# Recognition of a nucleotidyl transferase domain by a nanobody

A protein surface that mixes nonpolar side chains, charged groups and exposed backbone sets a binder two tasks at once: to cover the hydrocarbon closely, and to find partners for the polar groups it takes out of water. Such a site lies around the C-terminal end of the target considered here, a polymerase nucleotidyl transferase domain-containing protein from an unclassified Nitrospinota bacterium. All structures and outcomes below are computed predictions, with no experimental measurement behind them.

Target sequence: MLGSLNQIEEKALDEFKDNLNNIFKNRIKTMLLYGSKARGDYNRTSDIDVFILIEEGGYEVRDQIADMSYDIFLKYEVLISPRVIDINEYEVLNRWQTAFIKNLQRDGIKI

Starting nanobody: QVQLVESGGGSVQAGGSLRLSCVASGDIDTIGIMGWFRQAPGKEREGVAALNTDLGSTYYADSVKGRFTVSLDNAKNTVYLQMNSLKPEDTALYYCAATQWFFIKSIEEFTAAYWGQGTQVTVSA

A model of the two together, with the target as the first chain:
């Protein structure tokens, strides 16, 4: 597996992914690991950066996904930092080739 | 773990067609790019065609553009390589391949972590 996750981080991320799929099912288009954990240049305090592309209406689900990441932190002491973007937002960011999109396109691995 | 199983190889006359299939199993939700490599006798293995499993973007080697088509059947977790107008130079062992990487700019950037066992394609003059 690509990325630089230890066993506890992998377990935490797997549970987070399962929770998302259980609640949001077909609304999630893709989930990517990016940032330092994908590149392998993390430090002790690095969180797990997760990009979540959702079909639409990503704004109203952001609080729910944040609550899910908090539950993971309470259980595993693993920080997952979700970045939730819907298809329309993604198309705008991609057209402008923002720094975020360039980093995502360089580092992103599917999870 | 991801397992890839190819089928559809065989022998054909120049100008003919073949369709290769690759069934993925295991942790298939983690596959970002999936596609095909080939290795002719005495040559380095080279990327042939690939697609992004979520976005549908496709990538081809210049030597096969216009003749080969890669496609995905999500319901069957199967990637196909339709090979038309085959040439003796296409003779090779064809491998299905996959990676967790989500973005590539060209087929040359396709670096695979998972490999099938290969299926032989032989094109006679």
């Amino acid at each position: 597996m690509l990325g630089s996750l230890n066993q506890i981080e992998e377990k935490a991320l797997d549970e987070f992914k399962d929770n998302l799929n259980n609640i949001f099912k077909n609304r999630i288009k893709t989930m990517l690991l990016y940032g330092s954990k994908a590149r392998g240049d993390y430090n002790r305090t690095s969180d797990i950066d997760v990009f979540i592309l959702i079909e639409e209406g990503g704004y109203e689900v952001r609080d729910q996904i944040a609550d899910m990441s908090y539950d993971i932190f309470l259980k595993y002491e693993v920080l997952i930092s979700p970045r939730v973007i819907d298809i329309n937002e993604y198309e705008v960011l991609n057209r402008w080739q923002t720094a975020f999109i360039k980093n995502l396109q360089r580092d992103g691995i599917k999870i | 773990q991801v397992q890839l199983v190819e089928s559809g190889g065989g022998s054909v006359q120049a100008g003919g067609s073949l369709r290769l299939s690759c069934v993925a199993s295991g942790d298939i939700d983690t596959i970002g790019i999936m596609g095909w490599f080939r290795q002719a006798p005495g040559k380095e293995r080279e990327g042939v065609a690939a697609l992004n499993t979520d976005l549908g973007s496709t990538y081809y080697a210049d030597s096969v553009k216009g003749r080969f088509t890669v496609s995905l059947d999500n319901a069957k977790n199967t990637v196909y390589l339709q090979m038309n107008s085959l040439k003796p130079e296409d003779t090779a062992l064809y491998y299905c391949a996959a990676t967790q990487w989500f973005f590539i700019k060209s087929i040359e950037e396709f670096t695979a972590a998972y490999w099938g066992q290969g299926t032989q394609v032989t094109v006679s003059a």

Numbering runs sequentially along each chain, without an antibody numbering scheme. The nanobody's three binding loops, CDR1, CDR2 and CDR3, meet the target's terminal loop (Gly108 to Ile111), the helix before it, a strand carrying Thr30 and Leu32, and the N-terminal residues. Each design makes one change to the running best, which is initially the starting nanobody.

## Gln100Asn

Gln100Asn, in CDR3, scores below the starting design. The glutamine packs against the target's Met1 and Leu2 and hydrogen bonds to the backbone of Leu2 and Lys110, while its own backbone also pairs with Lys110. Asparagine offers the same amide on an arm one methylene shorter, and no reliable complex emerges. Lost reach is a plausible cause, and Gln100 stays.

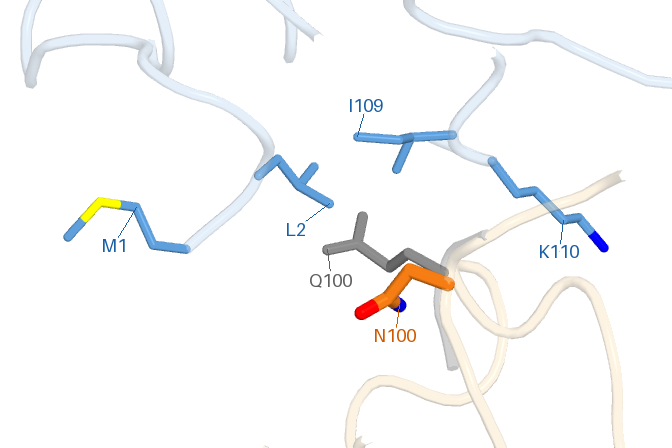
The Gln100Asn change near the target's Met1, Leu2, Ile109 and Lys110, with the old side chain gray, the new one orange and target residues blue. These views use one predicted model apiece and draw its polar contacts as dashes; only those that persist from model to model count as bonds in the text.

## Phe102Leu

Phe102Leu is predicted to be severely damaging. This CDR3 ring rests on the target's Thr30, Leu32 and Lys110, and the residue's backbone hydrogen bonds to that of Gly108. With leucine, the nanobody cannot be placed with confidence. Both residues are hydrophobic, so the result suggests a need for the ring's broad, flat surface.

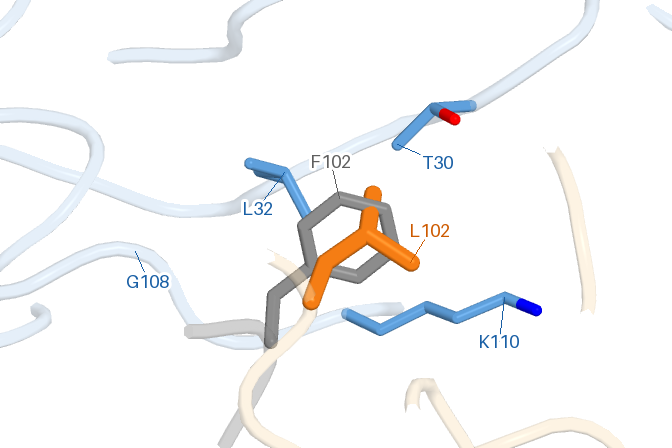
Phe102Leu with the target's Thr30, Leu32, Gly108 and Lys110.

## Thr99Gln

Thr99Gln underperforms the starting design in silico by a wide margin. The CDR3 threonine only grazes the target's Leu2, yet glutamine leaves the binding geometry uncertain. So faint a contact does not explain the loss. The short, branched threonine may help shape the loop, and it is retained.

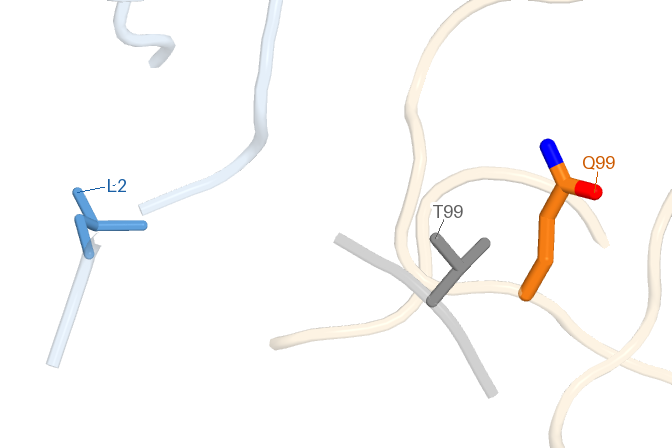
Thr99Gln beside the target's Leu2.

## Asp54Ser

Asp54Ser, in CDR2, scores above the starting design. The aspartate hydrogen bonds to the target's Thr30 and forms a salt bridge with Lys110, against which it also packs. Serine gives up Lys110 but keeps the hydrogen bond and now packs against that threonine.

The neighbors adjust as well. The nanobody's Thr53 gains a hydrogen bond to Lys110, and its Leu55 and Phe102 reach the target's Tyr90. In exchange, Phe102 leaves the target's Thr30 and Lys110, and Phe103 leaves Leu32. A salt bridge must repay the cost of stripping water from its charges, and a small neutral hydroxyl may be the better bargain here. This design becomes the running best.

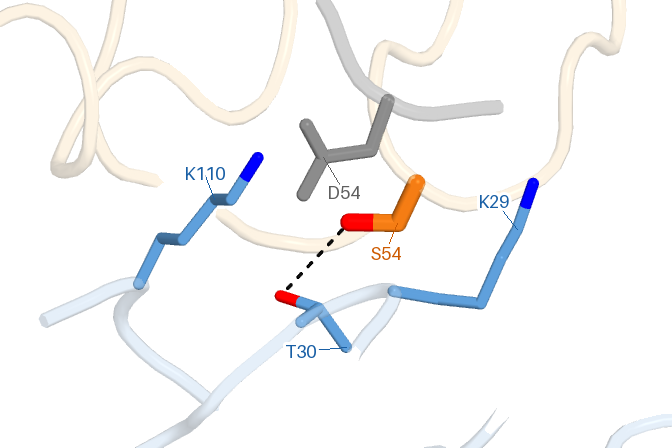
Asp54Ser with the target's Lys29, Thr30 and Lys110.

## Asp29Ser

Asp29Ser outperforms the running best in silico. In CDR1, the aspartate lies at the rim of the interface, just brushing the target's Lys110 and Ile111. Serine brushes these and Lys17, and the nanobody's Gln100 gains packing against the target's Leu2. The benefit may therefore be indirect, since position 29 makes no firm contact in either form. The change is carried forward, making Asp29Ser/Asp54Ser the running best.

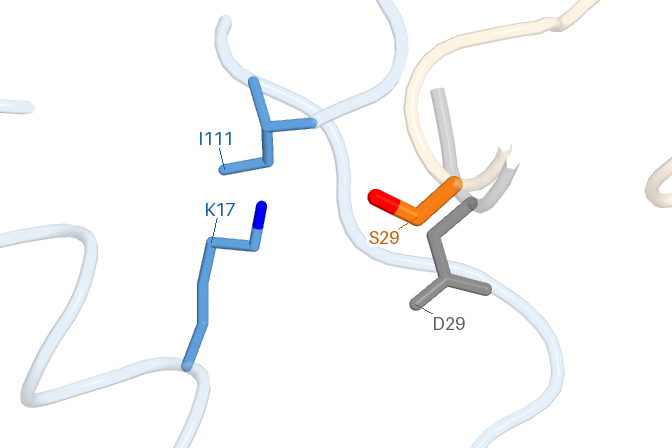
Asp29Ser near the target's Lys17 and Ile111.

## Gly32Ile

Gly32Ile scores far below the running best. The CDR1 glycine makes only glancing contact with the target's Lys110, and isoleucine in its place yields no dependable model of the complex. A branched side chain may find no room here, or may disturb a backbone conformation that glycine adopts easily.

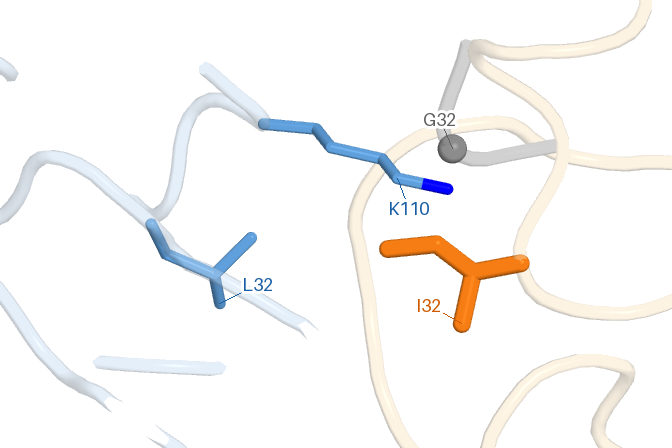
Gly32Ile with the target's Leu32 and Lys110.

## Ser54His

Ser54His is predicted to be highly damaging. Serine both packs against and hydrogen bonds to the target's Thr30, whereas the histidine design has no well-defined binding mode. An imidazole can form hydrogen bonds too, but it is probably too large to do so from the same position.

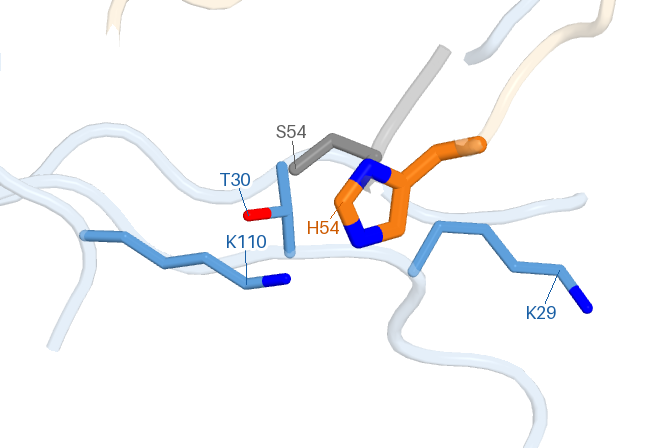
Ser54His among the target's Lys29, Thr30 and Lys110.

## Gln100Asn in the Asp29Ser/Asp54Ser background

Gln100Asn underperforms the running best in silico. In this background the glutamine packs against the target's Leu2, Ile109 and Lys110. Asparagine preserves the backbone-to-backbone hydrogen bond with Lys110 but loses the packing and the additional bond to that residue's backbone. A new hydrogen bond from the nanobody's Ser54 to Lys110 does not compensate. Because a complex is modelled this time, it supports the earlier inference that the shorter side chain falls short of its partners.

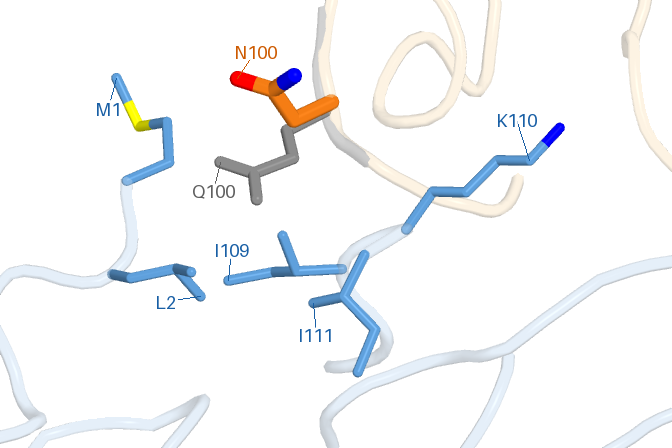
Gln100Asn with the target's Met1, Leu2 and Ile109 to Ile111.

## Gly32Ala

Gly32Ala falls far below the running best in silico. The added methyl group turns a light touch on the target's Lys110 into real packing, but CDR2 pays for it. The nanobody's Ser54 abandons the target's Thr30 for a hydrogen bond to Lys110, and Leu55 loses Tyr90. Phe102 and Phe103 regain the target's Thr30 and Leu32, respectively, without rescuing the design. Taken with the isoleucine result, this suggests that even a small side chain here upsets the fit of the loops.

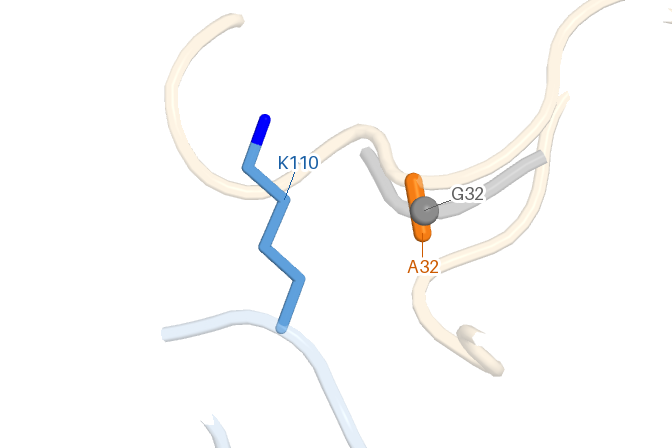
Gly32Ala beside the target's Lys110.

## Ser54Gly

For Ser54Gly, the prediction is severe damage. Removing the side chain removes both the hydrogen bond and the packing with the target's Thr30, leaving only a faint contact with Lys29. The nanobody's Phe102 also shifts from the target's Tyr90, Leu104 and Gln105 toward Thr30 and Lys110, while Phe103 picks up Leu32. Smallness alone is thus insufficient, and serine's hold on the strand appears to help position the rest of the interface.

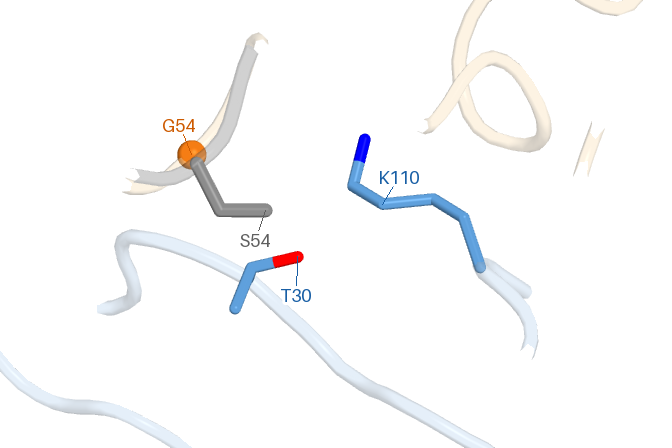
Ser54Gly with the target's Thr30 and Lys110.

## Phe103Leu

Phe103Leu scores far below the running best. This CDR3 phenylalanine packs against Gln105 in the target's helix, and the leucine design has no trustworthy bound arrangement. The loss is larger than that modest contact would suggest. The ring may provide a flat face for the glutamine, or support the conformation of its own loop.

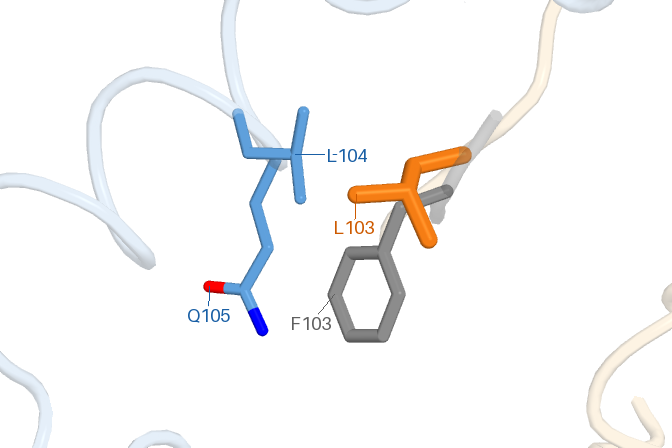
Phe103Leu beside the target's Leu104 and Gln105.

## Trp101His

Trp101His greatly underperforms the running best in silico. The CDR3 tryptophan spans the target's Leu2, Asp107 and Ile109, of which histidine reaches only Ile109. Its neighbors loosen too, with Gln100 losing the target's Leu2 and Phe102 losing Leu104. A smaller, more polar ring seems unable to bridge the target's two chain ends as the indole does.

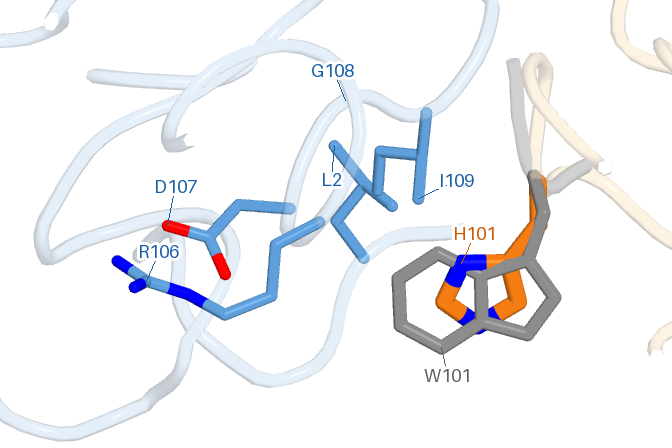
Trp101His with the target's Leu2 and Arg106 to Ile109.

## Ser29Arg

Ser29Arg is predicted to be damaging. Like serine, arginine merely skims the target's Lys110 and Ile111, and it exchanges a light contact with Lys17 for one with Asn21. The nanobody's Gln100 loses its packing against the target's Leu2. Both charged residues tried at position 29 lack that packing and trail serine, so the sign of the charge is unlikely to be the whole explanation.

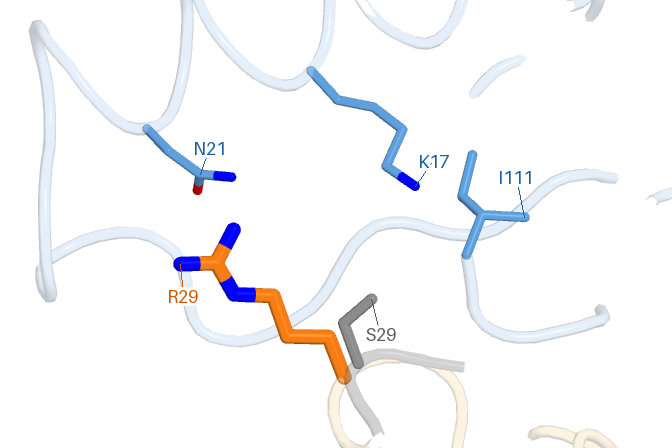
Ser29Arg near the target's Lys17, Asn21 and Ile111.

## Thr30Phe

Thr30Phe, in the nanobody's CDR1, scores far below the running best. The threonine packs against Ile111, the target's last residue. Phenylalanine might seem a natural partner for isoleucine, but its position on the target, like that of the whole nanobody, is left uncertain. The ring may be too bulky for a contact that a compact side chain already makes.

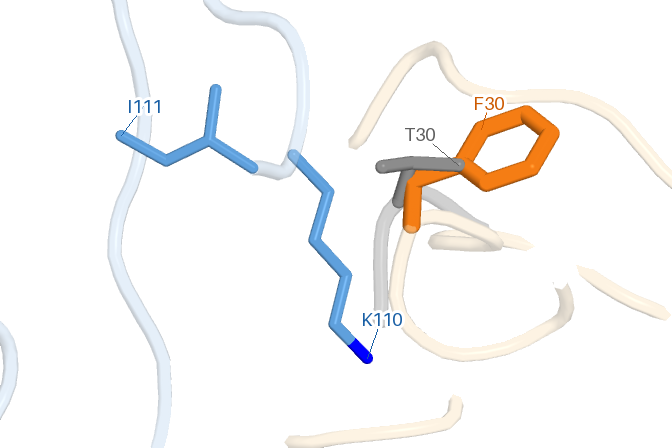
The nanobody's Thr30Phe change beside the target's Lys110 and Ile111.

## Phe102Ile

Phe102Ile is predicted to do heavy damage. In the running best, the phenylalanine packs among the target's Leu32, Tyr90, Leu104, Gln105 and Gly108, and retains its backbone hydrogen bond to Gly108. No convincing complex is found with isoleucine. A shorter side chain that branches next to the backbone probably cannot fill a space lined by strand, helix and loop.

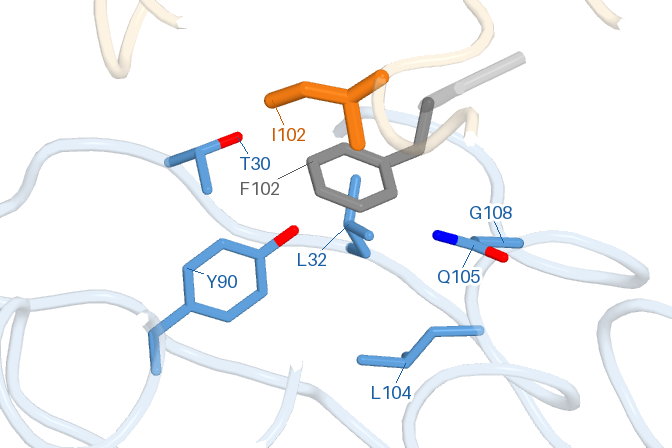
Phe102Ile among the target's Thr30, Leu32, Tyr90, Leu104, Gln105 and Gly108.

## Ser54Tyr

Ser54Tyr underperforms the running best severely in silico. Tyrosine keeps a hydroxyl but carries it at the far end of a ring, and the close contact with the target's Thr30 gives way to an unresolved binding mode. Together with the histidine and glycine results, this points to a position that needs a polar group close to the backbone.

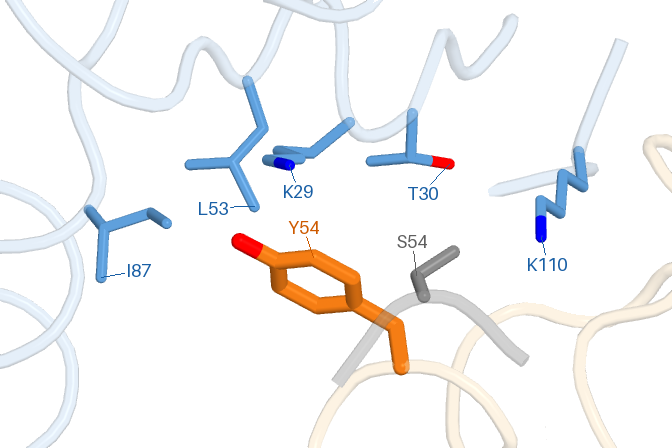
Ser54Tyr with the target's Lys29, Thr30, Leu53, Ile87 and Lys110.

## Ser29Gly

Ser29Gly scores below the running best. Glycine still grazes the target's Lys110 and Ile111, losing only the faint contact with Lys17, and nothing else changes appreciably. The contacts do not account for the decline, although glycine may leave CDR1 more flexible. Serine remains in place.

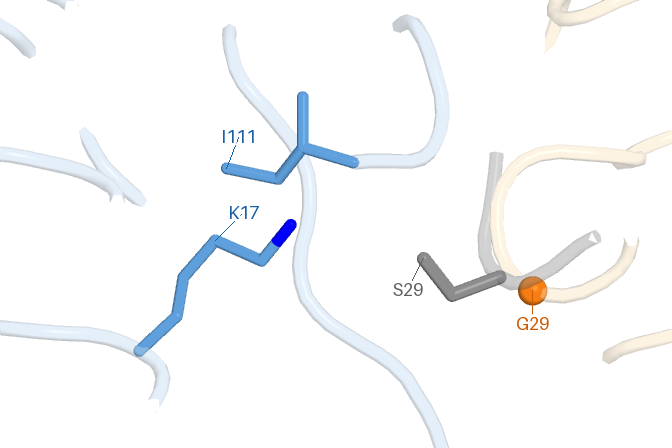
Ser29Gly near the target's Lys17 and Ile111.

## Gln100Tyr

Gln100Tyr is predicted to be strongly damaging. Glutamine threads among the target's Leu2, Ile109 and Lys110 and hydrogen bonds to the Lys110 backbone, while the tyrosine design cannot be positioned reliably. With both a shorter amide and a larger ring faring poorly, this position seems to call for glutamine's combination of reach, slenderness and a polar tip.

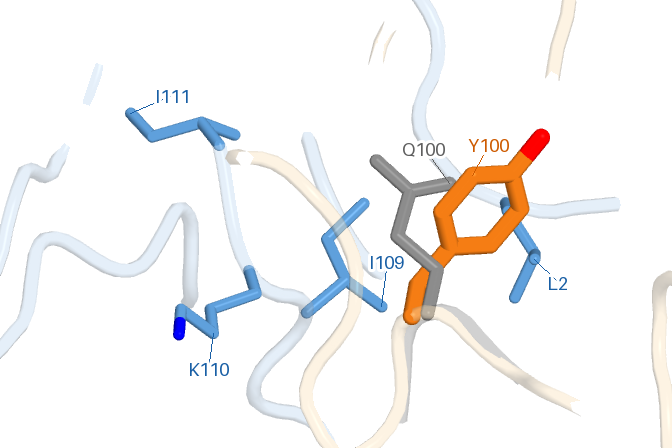
Gln100Tyr laid onto the earlier design's pose, with the target's Leu2 and Ile109 to Ile111.

## Phe102Leu in the Asp29Ser/Asp54Ser background

Phe102Leu scores far below the running best. The ring's partners now include the target's Tyr90, Leu104 and Gln105 as well as Leu32 and Gly108, but leucine again gives no credible complex. Its failure in both backgrounds, along with that of isoleucine, suggests that aromatic shape matters here beyond simple hydrophobicity.

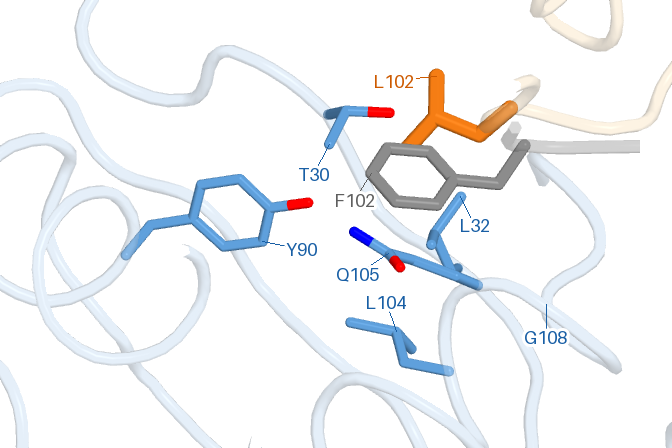
Phe102Leu among the target's Thr30, Leu32, Tyr90, Leu104, Gln105 and Gly108.

## The resulting nanobody

The best design overall is Asp29Ser/Asp54Ser. It scores far above the starting nanobody, and its interface is predicted with confidence.

Final sequence: QVQLVESGGGSVQAGGSLRLSCVASGDISTIGIMGWFRQAPGKEREGVAALNTSLGSTYYADSVKGRFTVSLDNAKNTVYLQMNSLKPEDTALYYCAATQWFFIKSIEEFTAAYWGQGTQVTVSA

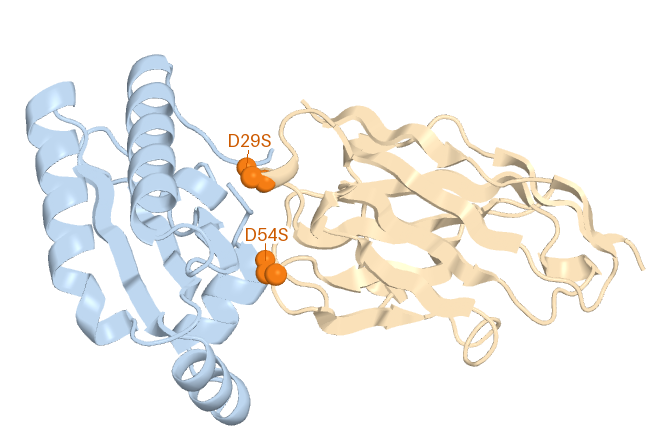
The whole final complex, with the target pale blue, the nanobody pale orange and the side chains changed by Asp29Ser/Asp54Ser as orange spheres.

## What this target wants from a binder

The predictions favor a CDR3 that pairs its backbone with the target's Gly108 and Lys110 and covers the surrounding surface with closely matched side chains. Gln100 supplies a long, slim amide, and Trp101 a large ring spanning the target's Leu2, Asp107 and Ile109. Phe102 fills the space bounded by the target's Leu32, Tyr90 and Leu104, and Phe103 lies against Gln105. Smaller replacements are disfavored at all of these positions, as are tyrosine at 100 and glutamine in place of Thr99.

In CDR2, the models prefer the small neutral hydroxyl of Ser54 against the target's Thr30, accompanied by Thr53 bonding to Lys110 and Leu55 resting on Tyr90. Rings and glycine are to be avoided at 54, and aspartate does less well despite its salt bridge.

In CDR1, they favor a compact Thr30 against the target's Ile111 and a bare Gly32, flanking the backbone hydrogen bond from Ile31 to the target's Lys110. At position 29, serine is preferred to aspartate, arginine and glycine. Overall, predicted binding is best served by large rings in CDR3 and small, uncharged residues at the tested positions of the other two loops.